Engineer: A single phenylalanine stands among the many acidic residues of this site on the glycine cleavage system H protein of Phenylobacterium zucineum.

The target's sequence is: MRFTKDHEWVALDGDVATIGITAHAAEQLGDVVFVEVPEVGRQVKAGDAFAVVESVKAASDVYAPVTGEVVEANEALSGAPETVNAEPEAGGWFAKVRVADPAELDGLMDKAAYDAFVANS

The starting binder is this nanobody: QVQLQESGGGLVQAGGSLRLSCTYSGQTSRANPVGWFRQAPGKERETVATIRRIASSAQYADAVKGRFTISRDNAKDTVYLEMNSLKPEDTAVYYCASLRNTLGELTPENWGQGTQVTVSS

A model of the two together, with the target as the first chain:
């Protein structure tokens, strides 16, 4: 599992990356009340804002960690946004992207680097 | 890549009104949060108002609350600042900026070139 400075996680299985927000981000947001996931078929570039999460206290953009095509989106979050709080790094995933450039994952943090990044923030 | 252009500035008497427009191009497939900022001569640039894409949650500096309204028209890729009950203290160059939104923290990413607003007594 890889991590971004914008608190996204990425889990790669073959050429498909599953993407969500970290447990840290979900905790910082508090009770999530709204999620907008990207449309399937959308082409994204690394760094694009491609989803939104909103809690009672704040809203955050979710930035694409990789370049590629959205092949699946977790539409269940529209009706059950609290899943992001309950299972942020499991059932609370936002989207799956078929990765165009696997080298982009080499620039992402591992867990130890992400934990250090969060501690120093 | 993202470019912003302000318009609608000018000279107005105290108590008057102006509407500023911020049109942006080169955007990703999602509308970014946008903010209006201003800089008076000899002063630092300050936030005037911000607006997010989804929650239509506008935020305002205390000095402009109740007088200024920020809004957006995503079909026209335009954000507006309606300025009413203008005071000489509102004289400044007004800038729009696209904002990065991470866990509710809005930080400027791309700036327009600015439009002058002058309020005479």
């Amino acid at each position: 599992m890889r991590f971004t400075k914008d608190h996204e996680w990425v889990a790669l299985d073959g050429d498909v990356a599953t993407i969500g927000i970290t447990a840290h981000a979900a905790e910082q947001l508090g009770d999530v009340v709204f999620v907008e996931v990207p449309e399937v078929g959308r082409q994204v570039k690394a760094g694009d804002a491609f989803a939104v999460v909103e809690s009672v206290k704040a809203a955050s953009d979710v930035y694409a960690p990789v370049t590629g095509e959205v092949v699946e989106a977790n539409e269940a979050l529209s009706g059950a946004p609290e899943t992001v709080n309950a299972e942020p790094e499991a059932g609370g995933w936002f989207a799956k992207v078929r990765v165009a450039d696997p080298a982009e994952l080499d620039g992402l943090m591992d867990k130890a680097a992400y934990d250090a990044f969060v501690a120093n923030s | 890549q993202v470019q912003l252009q302000e318009s609608g500035g000018g000279l107005v008497q105290a108590g008057g009104s102006l509407r500023l427009s911020c049109t942006y191009s080169g955007q990703t497939s999602r509308a970014n949060p946008v903010g209006w900022f201003r800089q008076a001569p000899g002063k630092e640039r300050e936030t005037v108002a911000t607006i997010r894409r989804i929650a239509s949650s506008a935020q305002y500096a205390d000095a402009v609350k109740g007088r200024f309204t920020i809004s957006r028209d995503n079909a026209k890729d335009t954000v507006y600042l309606e300025m009413n009950s203008l005071k000489p203290e509102d004289t400044a160059v007004y800038y729009c900026a696209s904002l990065r939104n991470t866990l509710g923290e809005l930080t400027p990413e791309n700036w327009g070139q600015g439009t002058q607003v002058t309020v005479s007594s």

Analyst: Every structure here is computed rather than measured, as is every verdict on whether a change strengthens, weakens or maintains binding. Numbering is sequential along each chain and follows no antibody scheme. Each mutant is made from, and compared with, the best design so far, called the parent.

Engineer: Ser29 in the binder's CDR1 only grazes the target's Arg42. What does Ser29→Lys do?

Analyst: Predicted binding is essentially unchanged, so the parent stays. Lysine also just brushes Arg42, while the binder's Ile54 loses contact with target Val52. Neither the added charge nor that loss seems to matter much.

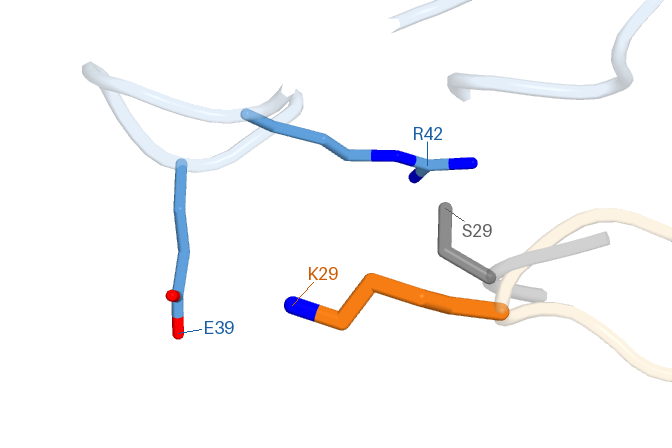
Ser29→Lys near target Glu39 and Arg42, with the old side chain gray, the new one orange and target residues blue. Here and below, any dashes link polar atoms that lie close in one sampled model; the discussion ignores those that don't recur across predictions.

Engineer: Ala55 in CDR2 has no lasting contact with the target. How about Ala55→His?

Analyst: The predicted effect is neutral, and alanine remains. Histidine lies against the target's Glu54 and hydrogen-bonds to it, so an added contact need not bring a gain.

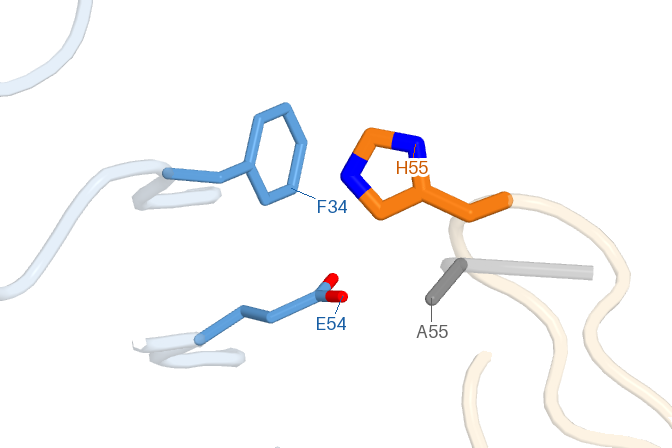
Ala55→His with target Phe34 and Glu54.

Engineer: Leu103 in CDR3 nestles among the target's His7, Ala25, Gln28 and Leu29, with a backbone hydrogen bond to Ser60. What happens with Leu103→Glu?

Analyst: This mutant is predicted to bind worse and is dropped. It has no reliable modelled position on the target. Putting a charge into that partly nonpolar pocket probably costs too much in lost hydration.

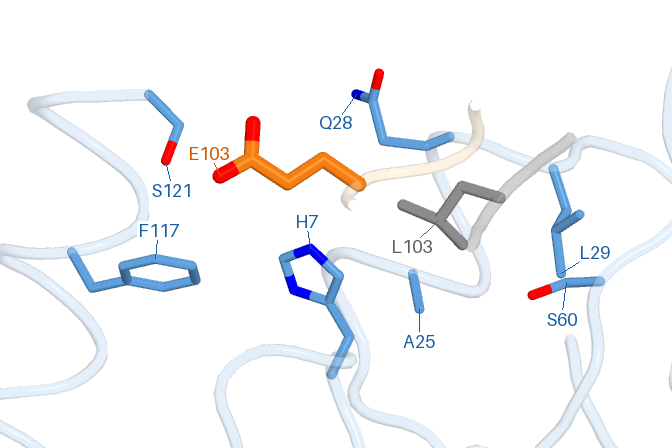
Leu103→Glu laid onto the parent's pose, with target His7, Ala25, Gln28, Leu29 and Ser60.

Engineer: And Ala55→Ser, where the binder's alanine has no steady partner?

Analyst: Predicted binding stays about level, and the parent is kept. Serine finds no partner either, presumably being too short to reach one.

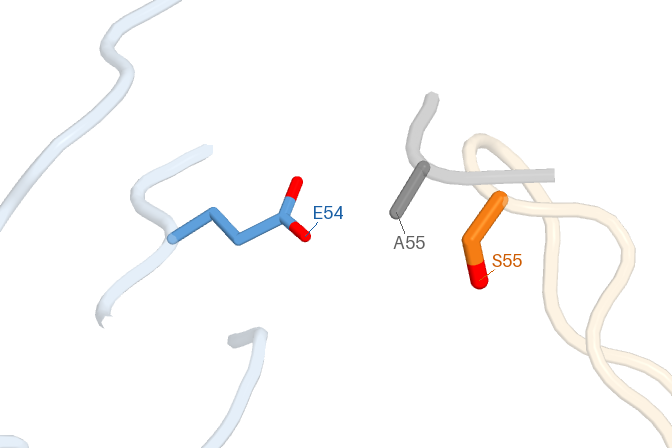
Ala55→Ser beside target Glu54.

Engineer: Consider Ala55→Arg + Asn101→Lys. Unlike the unengaged alanine, Asn101 in CDR3 rests on the target's Ser60 and Asp61. It hydrogen-bonds to the backbone of Ala59 and uses its own backbone to bond with Ser60, Asp61 and Tyr63.

Analyst: The predicted effect is negative, so the pair is discarded. The mutant cannot be placed with confidence. Disturbing the closely fitted position 101 is a plausible cause, but this mutant alone cannot separate the two changes.

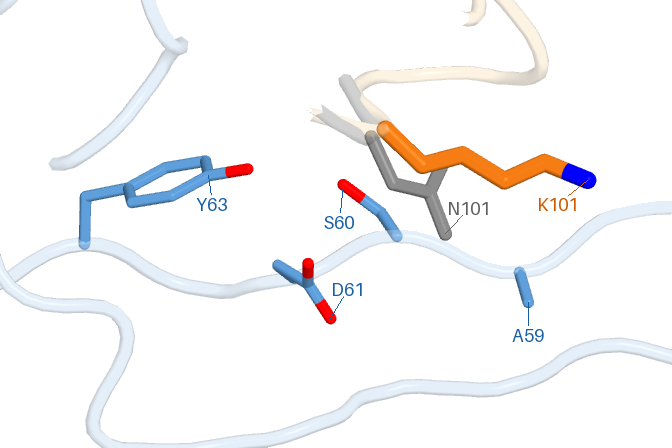
Asn101→Lys with target Ala59, Ser60, Asp61 and Tyr63.

Engineer: What about Thr28→Ser + Leu103→Val? The CDR1 threonine leans on target Asp48, and the leucine fills the pocket by target His7 and Leu29.

Analyst: Predicted binding is reduced, and neither change is kept. The binding geometry becomes uncertain. Valine may be too short for the pocket despite being hydrophobic, though losing threonine's methyl group could contribute.

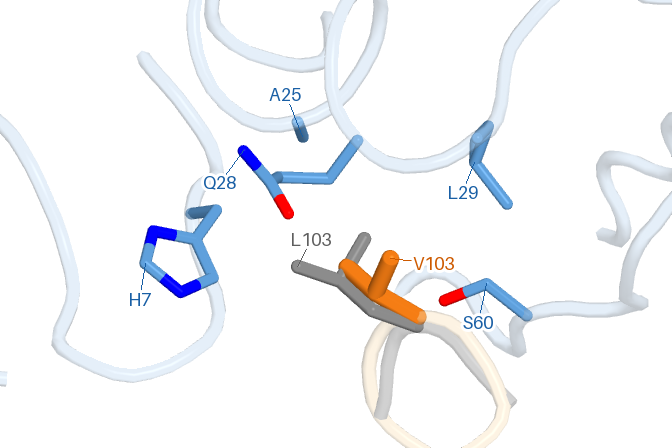
Leu103→Val with target His7, Ala25, Gln28, Leu29 and Ser60.

Engineer: How does Leu103→Asn fare in that same pocket?

Analyst: It is predicted to bind worse, so leucine stays. No dependable arrangement emerges. Asparagine is branched like leucine and uncharged, but polar, which suggests that the pocket needs a nonpolar occupant.

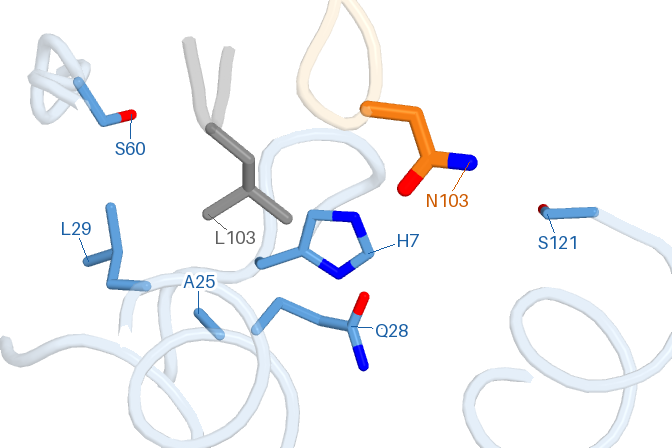
Leu103→Asn laid onto the parent's pose, with target His7, Ala25, Gln28, Leu29 and Ser60.

Engineer: Next door, the binder's Thr102 touches target Asp6 and hydrogen-bonds to it. What comes of Thr102→Asp?

Analyst: Predicted binding falls, and the parent stands. The new contacts cannot be read reliably, but replacing a hydroxyl with a carboxylate likely trades a hydrogen bond for repulsion from Asp6.

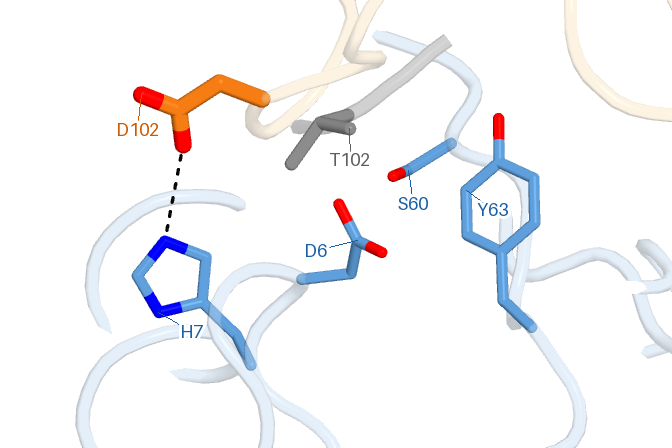
Thr102→Asp with target Asp6, His7, Ser60 and Tyr63.

Engineer: Arg100 in CDR3 forms a salt bridge with the target's Asp6 and lies against Tyr63, while sitting near the like charge of Lys5. What does Arg100→Glu give?

Analyst: A negative predicted effect, so arginine is retained. The modelled complex is too uncertain to interpret. Repulsion from Asp6 probably outweighs any attraction to Lys5.

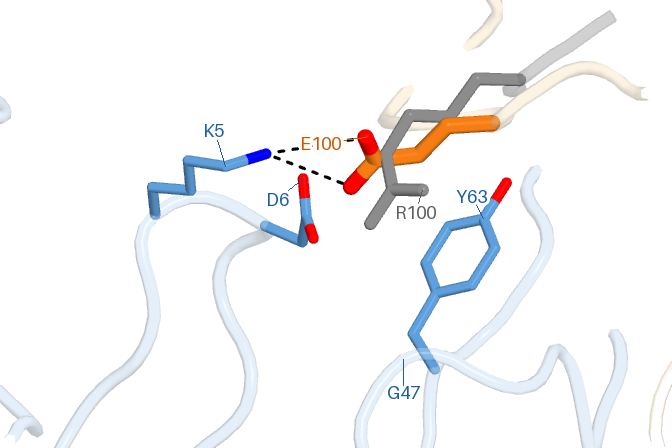
Arg100→Glu with target Lys5, Asp6, Gly47 and Tyr63.

Engineer: Take Thr28→Ile, at the binder position that rests on target Asp48.

Analyst: It is predicted to bind about as well as the parent, which stays. Isoleucine makes no steady contact. The binder's Ile54 also leaves target Val52, and its Asn101 loses the backbone bond to target Ser60. Threonine's contact appears dispensable.

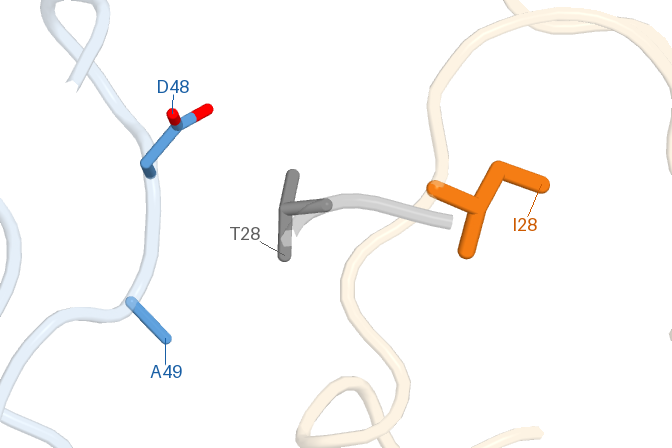
Thr28→Ile with target Asp48 and Ala49.

Engineer: What about Ala55→Arg by itself, replacing that unengaged CDR2 alanine?

Analyst: Predicted binding is improved, and this mutant becomes the parent. Arginine lies against the target's Phe34 and forms a salt bridge with Glu54, so its length and charge seem to suit this patch. That also points to Lys101 as the likely trouble in the earlier pair.

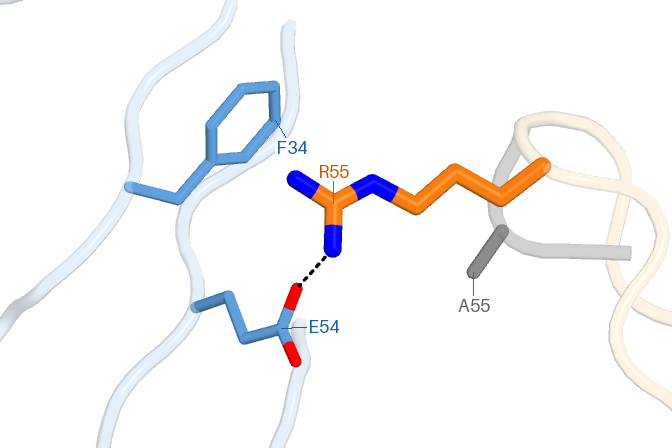
Ala55→Arg with target Phe34 and Glu54, the old binder laid onto the new pose.

Engineer: The binder's Asn101 still hydrogen-bonds to the backbone of target Ala59, amid its contacts with Ser60, Asp61 and Tyr63. What does Asn101→Leu do?

Analyst: The mutant is predicted to bind better, so Leu101 is carried forward with Arg55. Leucine gives up the bond to Ala59 but fits against Ala59 and Ser60, and its backbone bonds all survive. Elsewhere, binder Arg52 gains a salt bridge with target Glu54, while binder Thr102 loses its packing against Asp6. The essential hydrogen bonding here seems to belong to the backbone, leaving the side chain free to supply nonpolar contact.

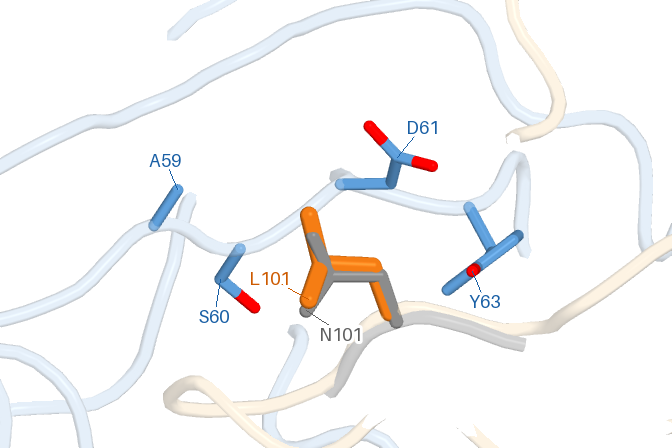
Asn101→Leu with target Ala59, Ser60, Asp61 and Tyr63.

Engineer: In this parent, Arg100 still pairs with target Asp6 and rests on Tyr63. How about Arg100→Asp?

Analyst: Predicted binding is greatly reduced, and the change is rejected. No trustworthy placement results. As with glutamate, an acid probably repels Asp6, and this short one may also lose the contact with Tyr63. The parents differ, so the two acids cannot be compared directly.

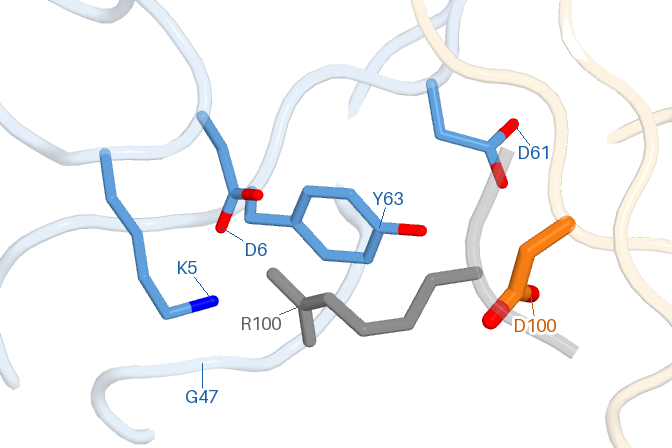
Arg100→Asp with target Lys5, Asp6, Gly47, Asp61 and Tyr63.

Engineer: Now Ser29→Asp + Pro33→Val, both in CDR1. The serine currently sits against target Asp48, and the proline only skims target Asp61.

Analyst: The predicted effect is strongly positive, and both changes enter the parent. Asp29 forms a salt bridge with the target's Arg42 and a backbone-to-backbone hydrogen bond with Ala49, though it lies against the like-charged Asp48. The binder's Gln27 now touches target Lys45 and hydrogen-bonds to Asp48 and the backbone of Ala46. Val33 still hardly reaches Asp61.

CDR1 appears better seated, but neither change can take the credit alone. Aspartate supplies a complementary charge, while removing proline could let the loop rearrange.

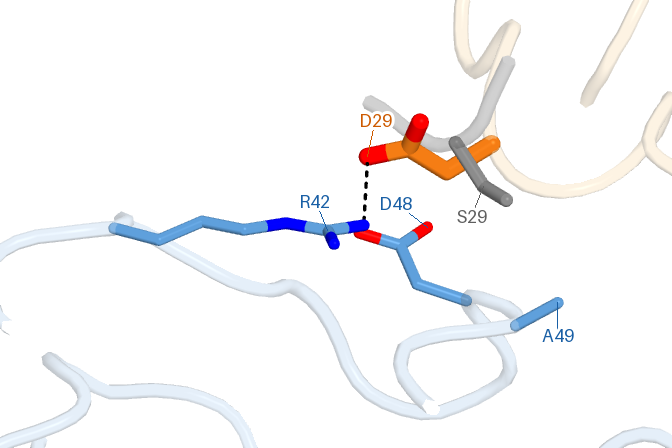
Ser29→Asp with target Arg42, Asp48 and Ala49.

Engineer: The binder's Arg55 now lies along target Glu54 and forms a salt bridge with it. What follows from Arg55→Leu?

Analyst: Predicted binding is about the same, so Arg55 stays. Leucine has no steady contact, and the contacts don't explain why losing a previously helpful arginine costs so little. Perhaps it matters less now that Arg52 also pairs with Glu54 and CDR1 is more engaged.

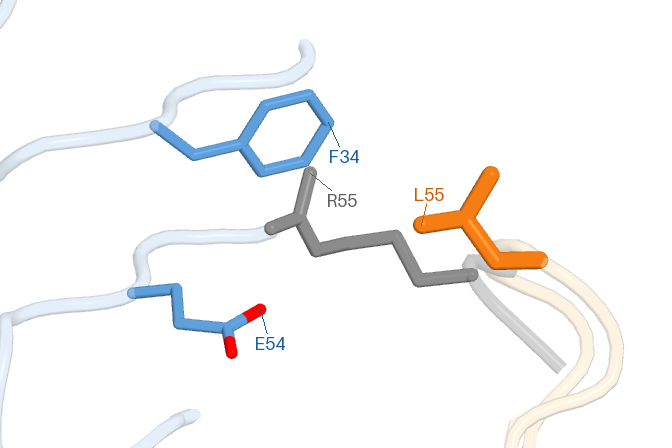
Arg55→Leu with target Phe34 and Glu54.

Engineer: And Arg100→Trp, replacing the binder's bridge to target Asp6 and its contact with Tyr63, close to Lys5?

Analyst: There is no clear predicted effect, and the parent is kept. Tryptophan hydrogen-bonds to Asp6 and spreads across Asp6, Gly47 and Tyr63. The binder's Asn32 also gains contact and a hydrogen bond with target Asp61. Positive charge therefore seems optional at position 100. Arginine and tryptophan both offer bulk and a hydrogen-bond donor, whereas the acids are smaller and cannot normally donate.

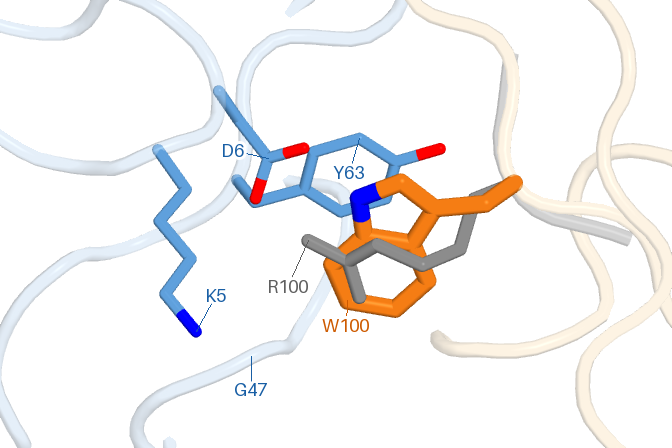
Arg100→Trp with target Lys5, Asp6, Gly47 and Tyr63.

Engineer: Arg53 in CDR2 forms a salt bridge with the target's Glu36. What does Arg53→Tyr do?

Analyst: It is predicted to bind worse, so arginine remains. Tyrosine finds no lasting partner. Binder Asn32 again engages target Asp61, but the binder loses Gln27's packing on Asp48, Arg30's hydrogen bond to the Ala46 backbone and Ile54's contact with Phe34. The salt bridge may help hold both CDR1 and CDR2 in place.

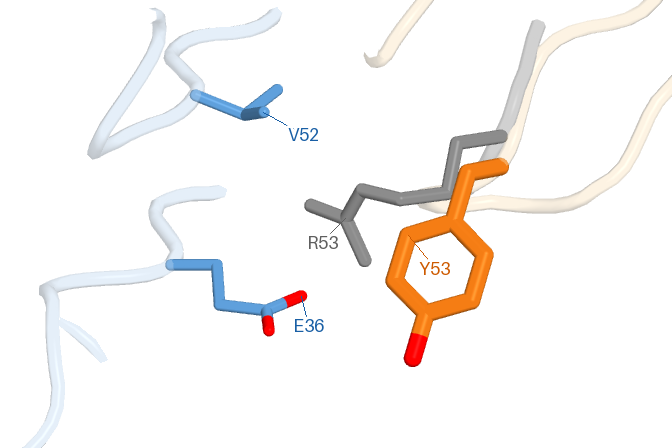
Arg53→Tyr with target Glu36 and Val52.

Engineer: Which design comes out best overall?

Analyst: The one carrying Ser29→Asp + Pro33→Val + Ala55→Arg + Asn101→Leu. It is predicted to bind far better than the starting nanobody, and its interface is modelled with confidence.

Its sequence is: QVQLQESGGGLVQAGGSLRLSCTYSGQTDRANVVGWFRQAPGKERETVATIRRIRSSAQYADAVKGRFTISRDNAKDTVYLEMNSLKPEDTAVYYCASLRLTLGELTPENWGQGTQVTVSS

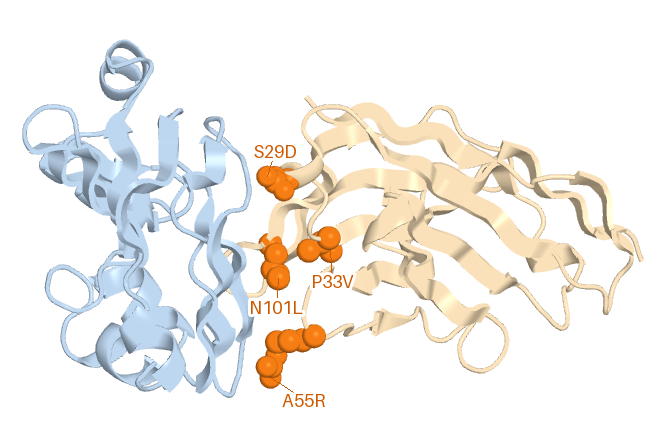
The whole final complex, with the target pale blue, the binder pale orange and the side chains that differ from the start as orange spheres.

Engineer: So what does this target want from a binder?

Analyst: The predictions favor a CDR3 whose backbone, at positions 101, 103 and 104, hydrogen-bonds along the target strand from Ala59 to Tyr63. They favor leucine at 101 against that strand, and leucine at 103 in the pocket formed by His7, Ala25, Gln28 and Leu29. Facing the target's Asp6, they favor hydrogen-bond donors: threonine at 102, and a large residue at 100, either arginine or tryptophan, that also covers Tyr63.

In CDR2, they favor arginines facing the target's glutamates, with Arg53 at Glu36 and Arg52 and Arg55 at Glu54, although Arg55 is replaceable by leucine in the final design. Between them, Ile54 covers the target's Phe34 and Val52. In CDR1, they favor Asp29 together with Val33, with the aspartate meeting target Arg42, and Gln27 and Arg30 bonding to the target loop around Ala46.

The things to avoid, by these predictions, are acids at binder positions 100 and 102, polar or charged residues at 103, and trading Arg53 for tyrosine. Lysine at 101 and valine at 103 are also suspect, though each appears only alongside another change.